The binder covered a patch of flavodoxin, a small electron-transfer protein, where acidic helical surfaces lay beside loops bearing a methionine and several aromatic rings. Two of its helices and its C-terminal tail faced this patch. Nothing was tested at the bench, so all structures and effects on binding are model predictions.

The target, from Niallia: MEIAVIYATMSGNTEAIADCIVEGLHRKNYSADIMEIPDIYTMEQVKNYDLVYLGLYTWGEGDFPEECLDMVDGLQGERWDGKHFALFGSGDRSYEHFCGALDRLKEILINRGAIVVAEPLRIEMAPDKEEEEEIFEYVKETLKGAKISNKV

The 91-residue starting minibinder: MSEELVMMARRELWKTLKRIVFAYVDEGEDLSDEDFREVIRRFIREFAEENGVSAEEVEEKLSERSERLMEMLREYQRYVLRFGRRRFPFF

Predicted starting complex, target first:
């Protein structure tokens, strides 16, 4: 199973979540390629993976980060049948739609035939020690979801 | 100018602007509107030269994205200089 962790980060909070996901995958004896969204030039770079952890922060009231817009357009321009995504991100609970960009991304992916294997992981700022354990459980859940969905 | 090259230009502009803004805010300073425009102008010139395309075409293809990036980064630096980077609401 080919796994990627792909993310955009502004102040390092989303990157901190991504680092915990990579550690969680290593604890389960999985390796993953790690990429930042600005380094994705073609959708082929995403299509090479069976499970993609895709992480982004929310801009304003549910908007995508500006550096993610080209990738989001690319995702909308492709079919993703048989591909698994696990969404994660950081946000600020003071906004009405906490991490709302993740909900929009989930809808886009599902509409293009992708499987979103669990509810998006939402962390306020960087993860604390308790949230690190939550992330490890998320990795366990999403790996199980990707294996079960692959049999369909 | 190919769609792939336009996408590369947008990504490299973002990386350049972000790097410079972070360096300034780490020293307690910000970029003015004139500073942003100078950085963008220099980027356009260098990118066009490196990729064998006209600076006028690069500027045209980047104009909307560069204005949006300036607005975002102006808000970022204003907020971070007042409240610190870890409290910026767009993490």
């Amino acid at each position: 199973m080919e796994i990627a962790v792909i993310y955009a980060t502004m102040s390092g909070n989303t990157e901190a979540i991504a680092d915990c996901i990579v550690e969680g995958l290593h604890r389960k004896n999985y390796s993953a390629d790690i990429m930042e969204i600005p380094d994705i030039y073609t959708m082929e770079q995403v299509k090479n993976y069976d499970l993609v952890y895709l992480g982004l922060y929310t801009w304003g009231e549910g908007d995508f980060p500006e550096e993610c817009l080209d990738m989001v357009d690319g995702l909308q321009g492709e079919r993703w049948d048989g591909k698994h995504f696990a969404l994660f991100g950081s946000g600020d609970r003071s906004y009405e739609h906490f991490c709302g960009a993740l909900d929009r991304l989930k809808e886009i992916l599902i509409n293009r035939g992708a499987i979103v294997v669990a509810e998006p992981l939402r962390i306020e700022m960087a993860p604390d020690k308790e949230e690190e354990e939550e992330i490890f459980e998320y990795v366990k859940e999403t790996l199980k979801g990707a294996k079960i969905s692959n049999k369909v | 100018m190919s769609e792939e090259l336009v996408m590369m230009a947008r990504r490299e502009l973002w990386k350049t602007l972000k790097r410079i803004v972070f360096a300034y805010v780490d020293e307690g300073e910000d970029l003015s509107d004139e500073d942003f425009r100078e950085v963008i102008r220099r980027f356009i010139r260098e990118f066009a030269e490196e990729n064998g395309v006209s600076a006028e075409e690069v500027e045209e293809k980047l104009s909307e994205r560069s204005e949006r990036l300036m607005e975002m980064l102006r808000e970022y630096q204003r907020y971070v200089l007042r409240f610190g980077r870890r409290r910026f609401p767009f993490f």

Each variant was compared with the template, the best design up to that point.

The first variant, R65K in helix 3 with F90I in the tail, ranked worse. Arg65 had formed salt bridges with the target's Glu66 and Asp70, while Phe90 had rested on the target's Tyr95. Lysine keeps the charge but offers fewer hydrogen bonds; with no reliable pose, however, the cause stayed uncertain.

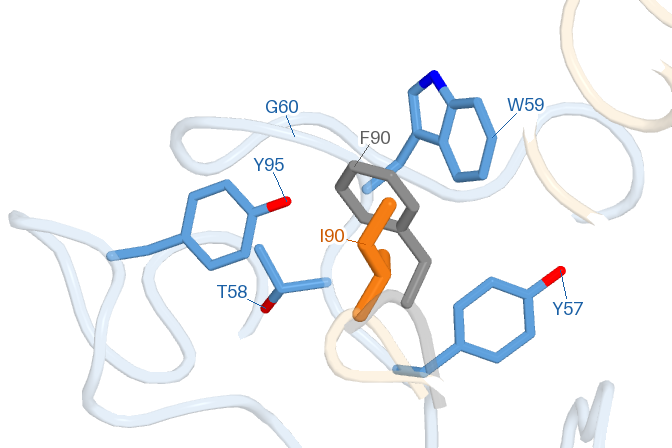
F90I near the target's Trp59 and Tyr95, with the old side chain gray, the new one orange and target residues blue. Dashes in these pictures mark polar contacts in a single prediction; some don't hold up in repeat predictions, and the text doesn't count them.

R65G with the tail substitution R87K gave a predicted loss. Glycine cannot make Arg65's salt bridges and tends to loosen helices, whereas Arg87 had only grazed the target's Met125. Again the binder could not be placed with confidence.

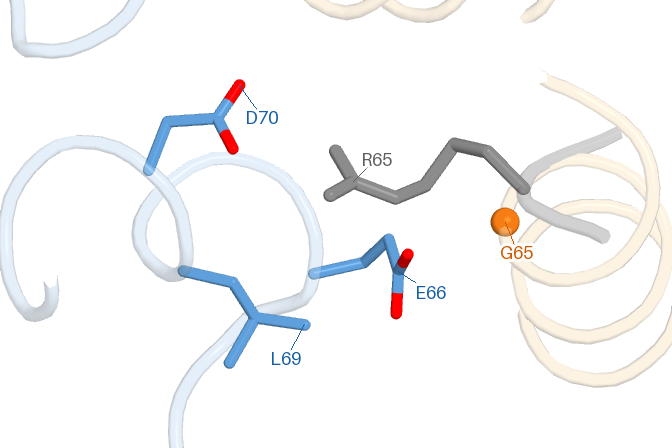
R65G beside the target's Glu66, Leu69 and Asp70.

Pairing L69V in helix 3 with F88Y in the tail left predicted affinity about the same. The binder's Leu69 had leaned on the target's Glu66, and Phe88 on the target's Met10. The pose was too uncertain to show what either replacement did.

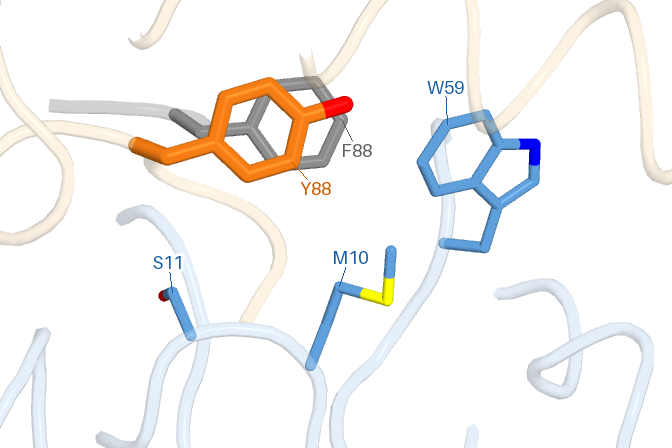
F88Y near the target's Met10, Ser11 and Trp59.

R11E in helix 1, together with F88Y, produced a large predicted gain and became the template. Glu11 kept arginine's packing on the target's Pro38 and Tyr41 and added Glu67, but lost a hydrogen bond to the Ile40 backbone and sat close to the like-charged Asp70. Tyr88 left the target's Met10 and only brushed Ser11, Asn13 and Trp59. These contacts did not readily explain the gain, although the earlier neutral result with F88Y pointed toward position 11.

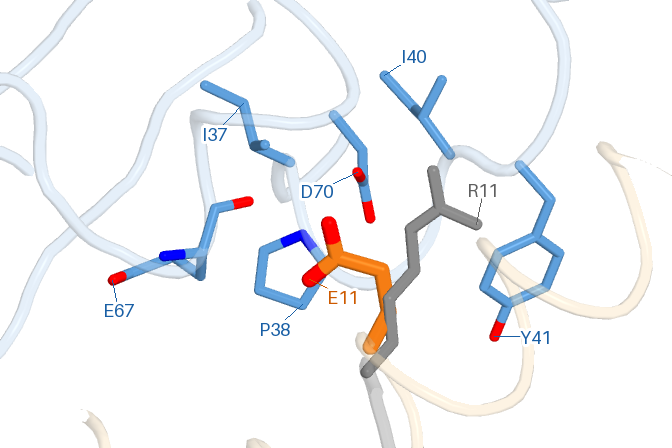
R11E among the target's Pro38, Tyr41, Glu67 and Asp70.

Predicted affinity increased with L73F in helix 3 and Y88T, and both were carried forward. Phe73 packed against the target's Met10, which leucine had scarcely reached, and Thr88 replaced tyrosine's glancing contacts with a hydrogen bond to the target's Ser11. Aromatic rings pair well with methionine, and a small hydroxyl suits a polar loop, so either could have helped.

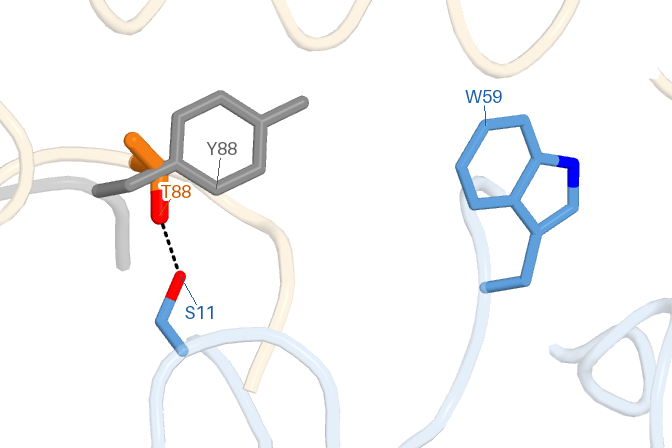
Y88T near the target's Ser11 and Trp59.

The calculation strongly disfavored R65K combined with F91L at the tail's tip. Lys65 held the target's Glu66 but lost the salt bridge to Asp70. Phe91 had lain against the target's Asn13, Ser90, Gly91, Asp92 and Met125, with backbone hydrogen bonds to Met10 and Thr14; leucine instead packed on Met10 and Trp59. The pose shifted too, making blame hard to assign.

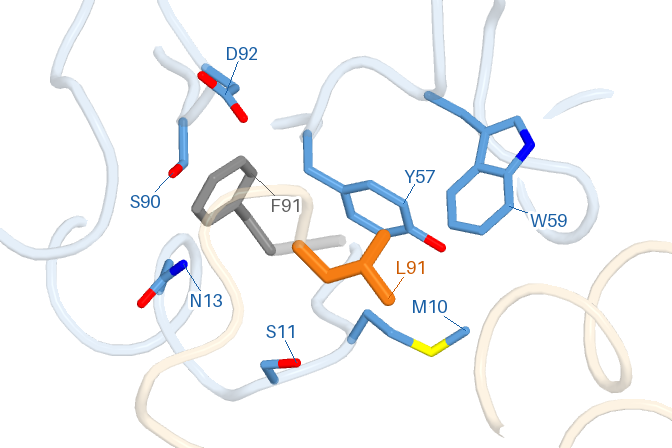
F91L with the target's Met10, Asn13, Trp59 and Asp92.

E12Q and K15G, both in helix 1, ranked far worse. Gln12 lost glutamate's hydrogen bond to the target's Tyr41. Lys15 had packed on the target's Pro38, paired with Asp39 and hydrogen-bonded to Tyr41, and glycine kept no lasting contact. Stripping away this polar network probably mattered, as may glycine's flexibility.

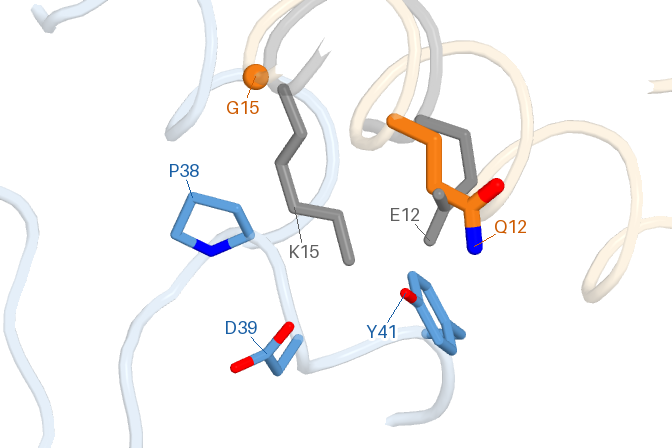
K15G and E12Q opposite the target's Pro38, Asp39 and Tyr41.

A large predicted loss followed R65E with E75V, both in helix 3. Glu75 had only skimmed the target's Trp59, but Arg65 had bridged the target's Glu66 and Asp70, which would be expected to repel a glutamate. No dependable pose emerged to support that reading.

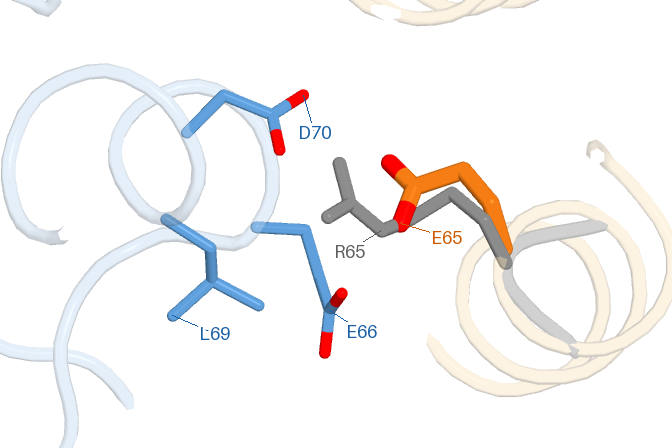
R65E, laid onto the template's pose, beside the target's Glu66 and Asp70.

With E11R and W14F in helix 1, predicted affinity decreased sharply. Arg11 gained a salt bridge to the target's Asp70 and a hydrogen bond to the Ile40 backbone, but no longer packed on Pro38 or Glu67. Phe14 kept tryptophan's packing on the target's Met10, Pro38 and Glu67, without its hydrogen bond to Glu67. An attractive new charge pair had not ensured a better ranking.

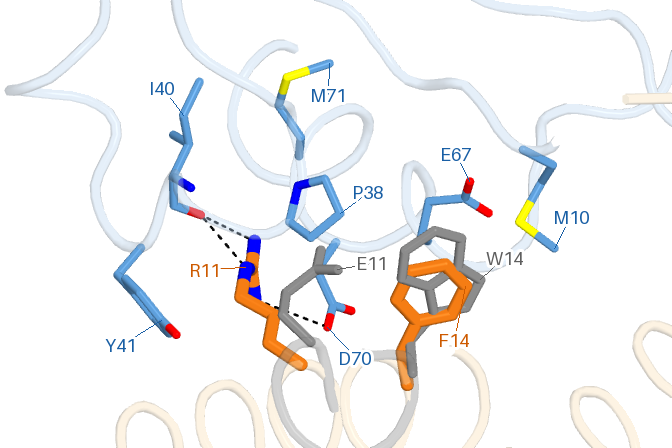
E11R and W14F near the target's Met10, Pro38, Glu67 and Asp70.

K15Y with F91K was heavily disfavored. Tyr15 hydrogen-bonded to the target's Glu36 and Asp39 but gave up the salt bridge and the bond to Tyr41. Lys91 traded phenylalanine's packing on the target's Asp92 and Met125 for contact with Tyr57 and new hydrogen bonds, mostly through its backbone. The binder's Glu12 and Thr88 also lost their hydrogen bonds, so the new ones may not have repaid the cost.

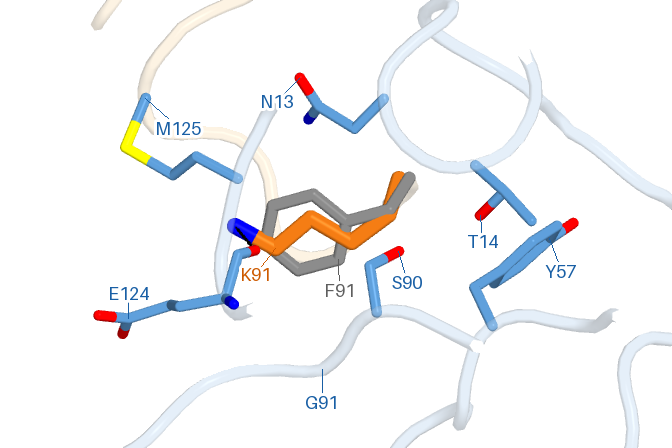
F91K among the target's Asn13, Thr14, Tyr57 and Glu124.

F22R in helix 1 with F91Y ranked worse. Arg22 hydrogen-bonded to the backbone of the target's Met10, where phenylalanine had provided nonpolar packing. Tyr91 left Phe91's site for the target's Tyr95, perhaps because its hydroxyl fitted poorly there.

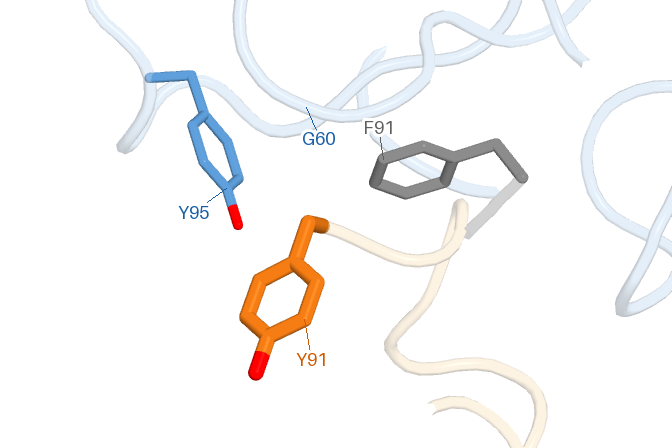
F91Y near the target's Gly60 and Tyr95, with the old binder laid onto the new pose.

M7W and W14R, in helix 1, brought a steep predicted loss. Trp7 touched the target's Tyr41 and Asp70, as methionine had. Arg14 formed a salt bridge with the target's Glu67 but abandoned Met10 and Pro38, and the binder's Met8 and Glu11 slipped off Tyr41. That suggested position 14 needed a ring more than a charge, though the bulky Trp7 may have contributed.

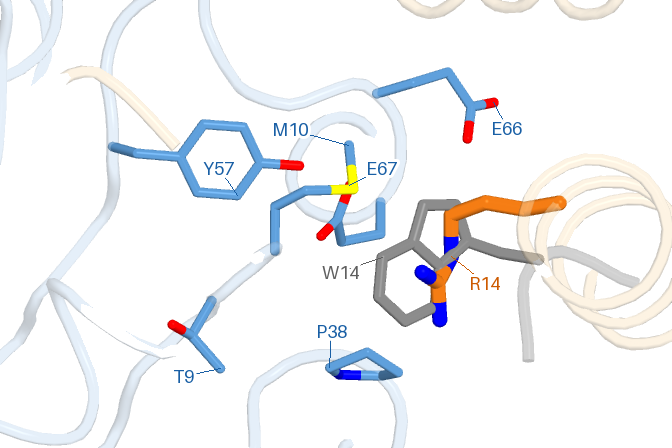
W14R near the target's Met10, Pro38 and Glu67.

The calculation favored M7I with W14F, and this variant became the template. Ile7 retained the contacts with the target's Tyr41 and Asp70, while Phe14 still packed on the target's Met10, Pro38 and Glu67. The contacts did not account for the gain, but tryptophan's hydrogen bond appeared dispensable, making Arg11 the likelier culprit in the earlier W14F variant.

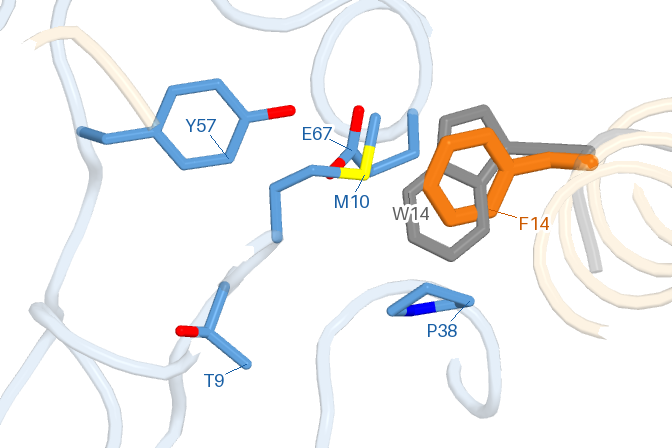
W14F among the target's Met10, Pro38 and Glu67.

R87K with F90I made little difference to the ranking. Lys87 was as marginal at the target's Met125 as arginine had been. Ile90 preserved packing on the target's Trp59 and Tyr95 and added Asp92, suggesting that an aliphatic side chain could serve here.

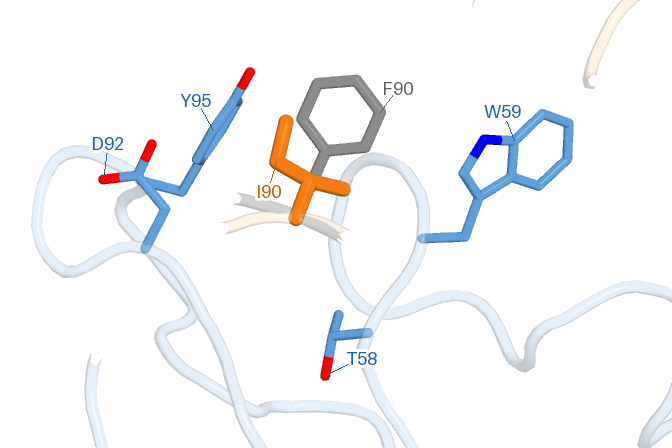
F90I beside the target's Trp59, Asp92 and Tyr95.

Predicted affinity held about level with E11Q and L69M. Gln11 removed the like-charge pairing with the target's Asp70, kept packing on Pro38 and Tyr41, and hydrogen-bonded to the backbone of Ile37, Ile40 and Glu67. Met69 rested on the target's Glu66, as leucine had. Contacts lost by the binder's Met72, Tyr76 and Pro89 may have offset any benefit.

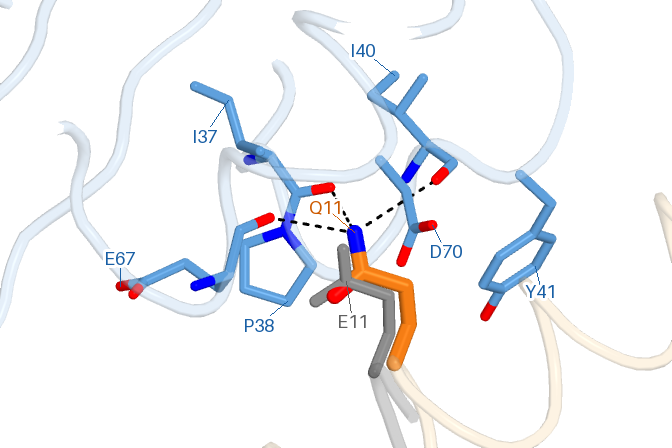
E11Q among the target's Ile37, Pro38, Ile40, Tyr41 and Glu67.

The best design carried M7I, R11E, W14F, L73F and F88T, and ranked far better than the start, with a confidently predicted interface.

Its sequence: MSEELVIMAREELFKTLKRIVFAYVDEGEDLSDEDFREVIRRFIREFAEENGVSAEEVEEKLSERSERLMEMFREYQRYVLRFGRRRTPFF

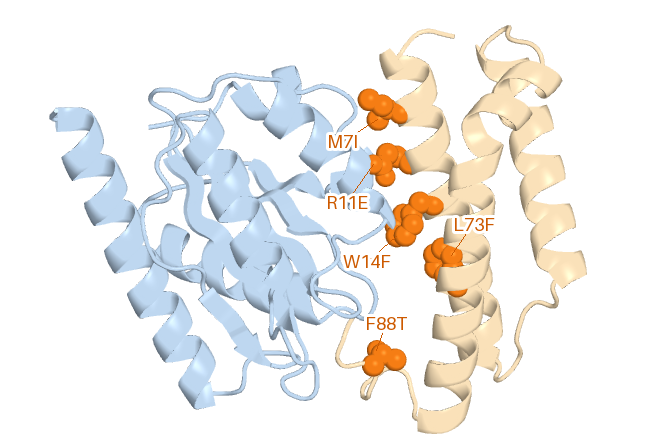
The final complex, with the target pale blue, the binder pale orange and side chains that differ from the start as orange spheres.

Since substitutions came in pairs, the preferences of single positions remained inferences. The predictions favored nonpolar cover for the target's Met10, supplied by the binder's Phe14, Phe22, Met72, Phe73 and Tyr76. They favored the binder's Arg65 against the target's Glu66 and Asp70, and its Lys15 and Glu12 at the target's Asp39 and Tyr41. Binder position 11 did best with glutamate or glutamine, and position 7 accepted isoleucine.

In the tail, the favored pattern was a small hydroxyl at 88 for the target's Ser11, a hydrophobic residue at 90 for Trp59 and Tyr95, and phenylalanine at 91, although that ring's placement varied between models. The changes to avoid, by these predictions, were replacing Lys15, Arg65 or Phe91 and putting arginine at 11, 14 or 22, however inviting the target's acidic surface looked.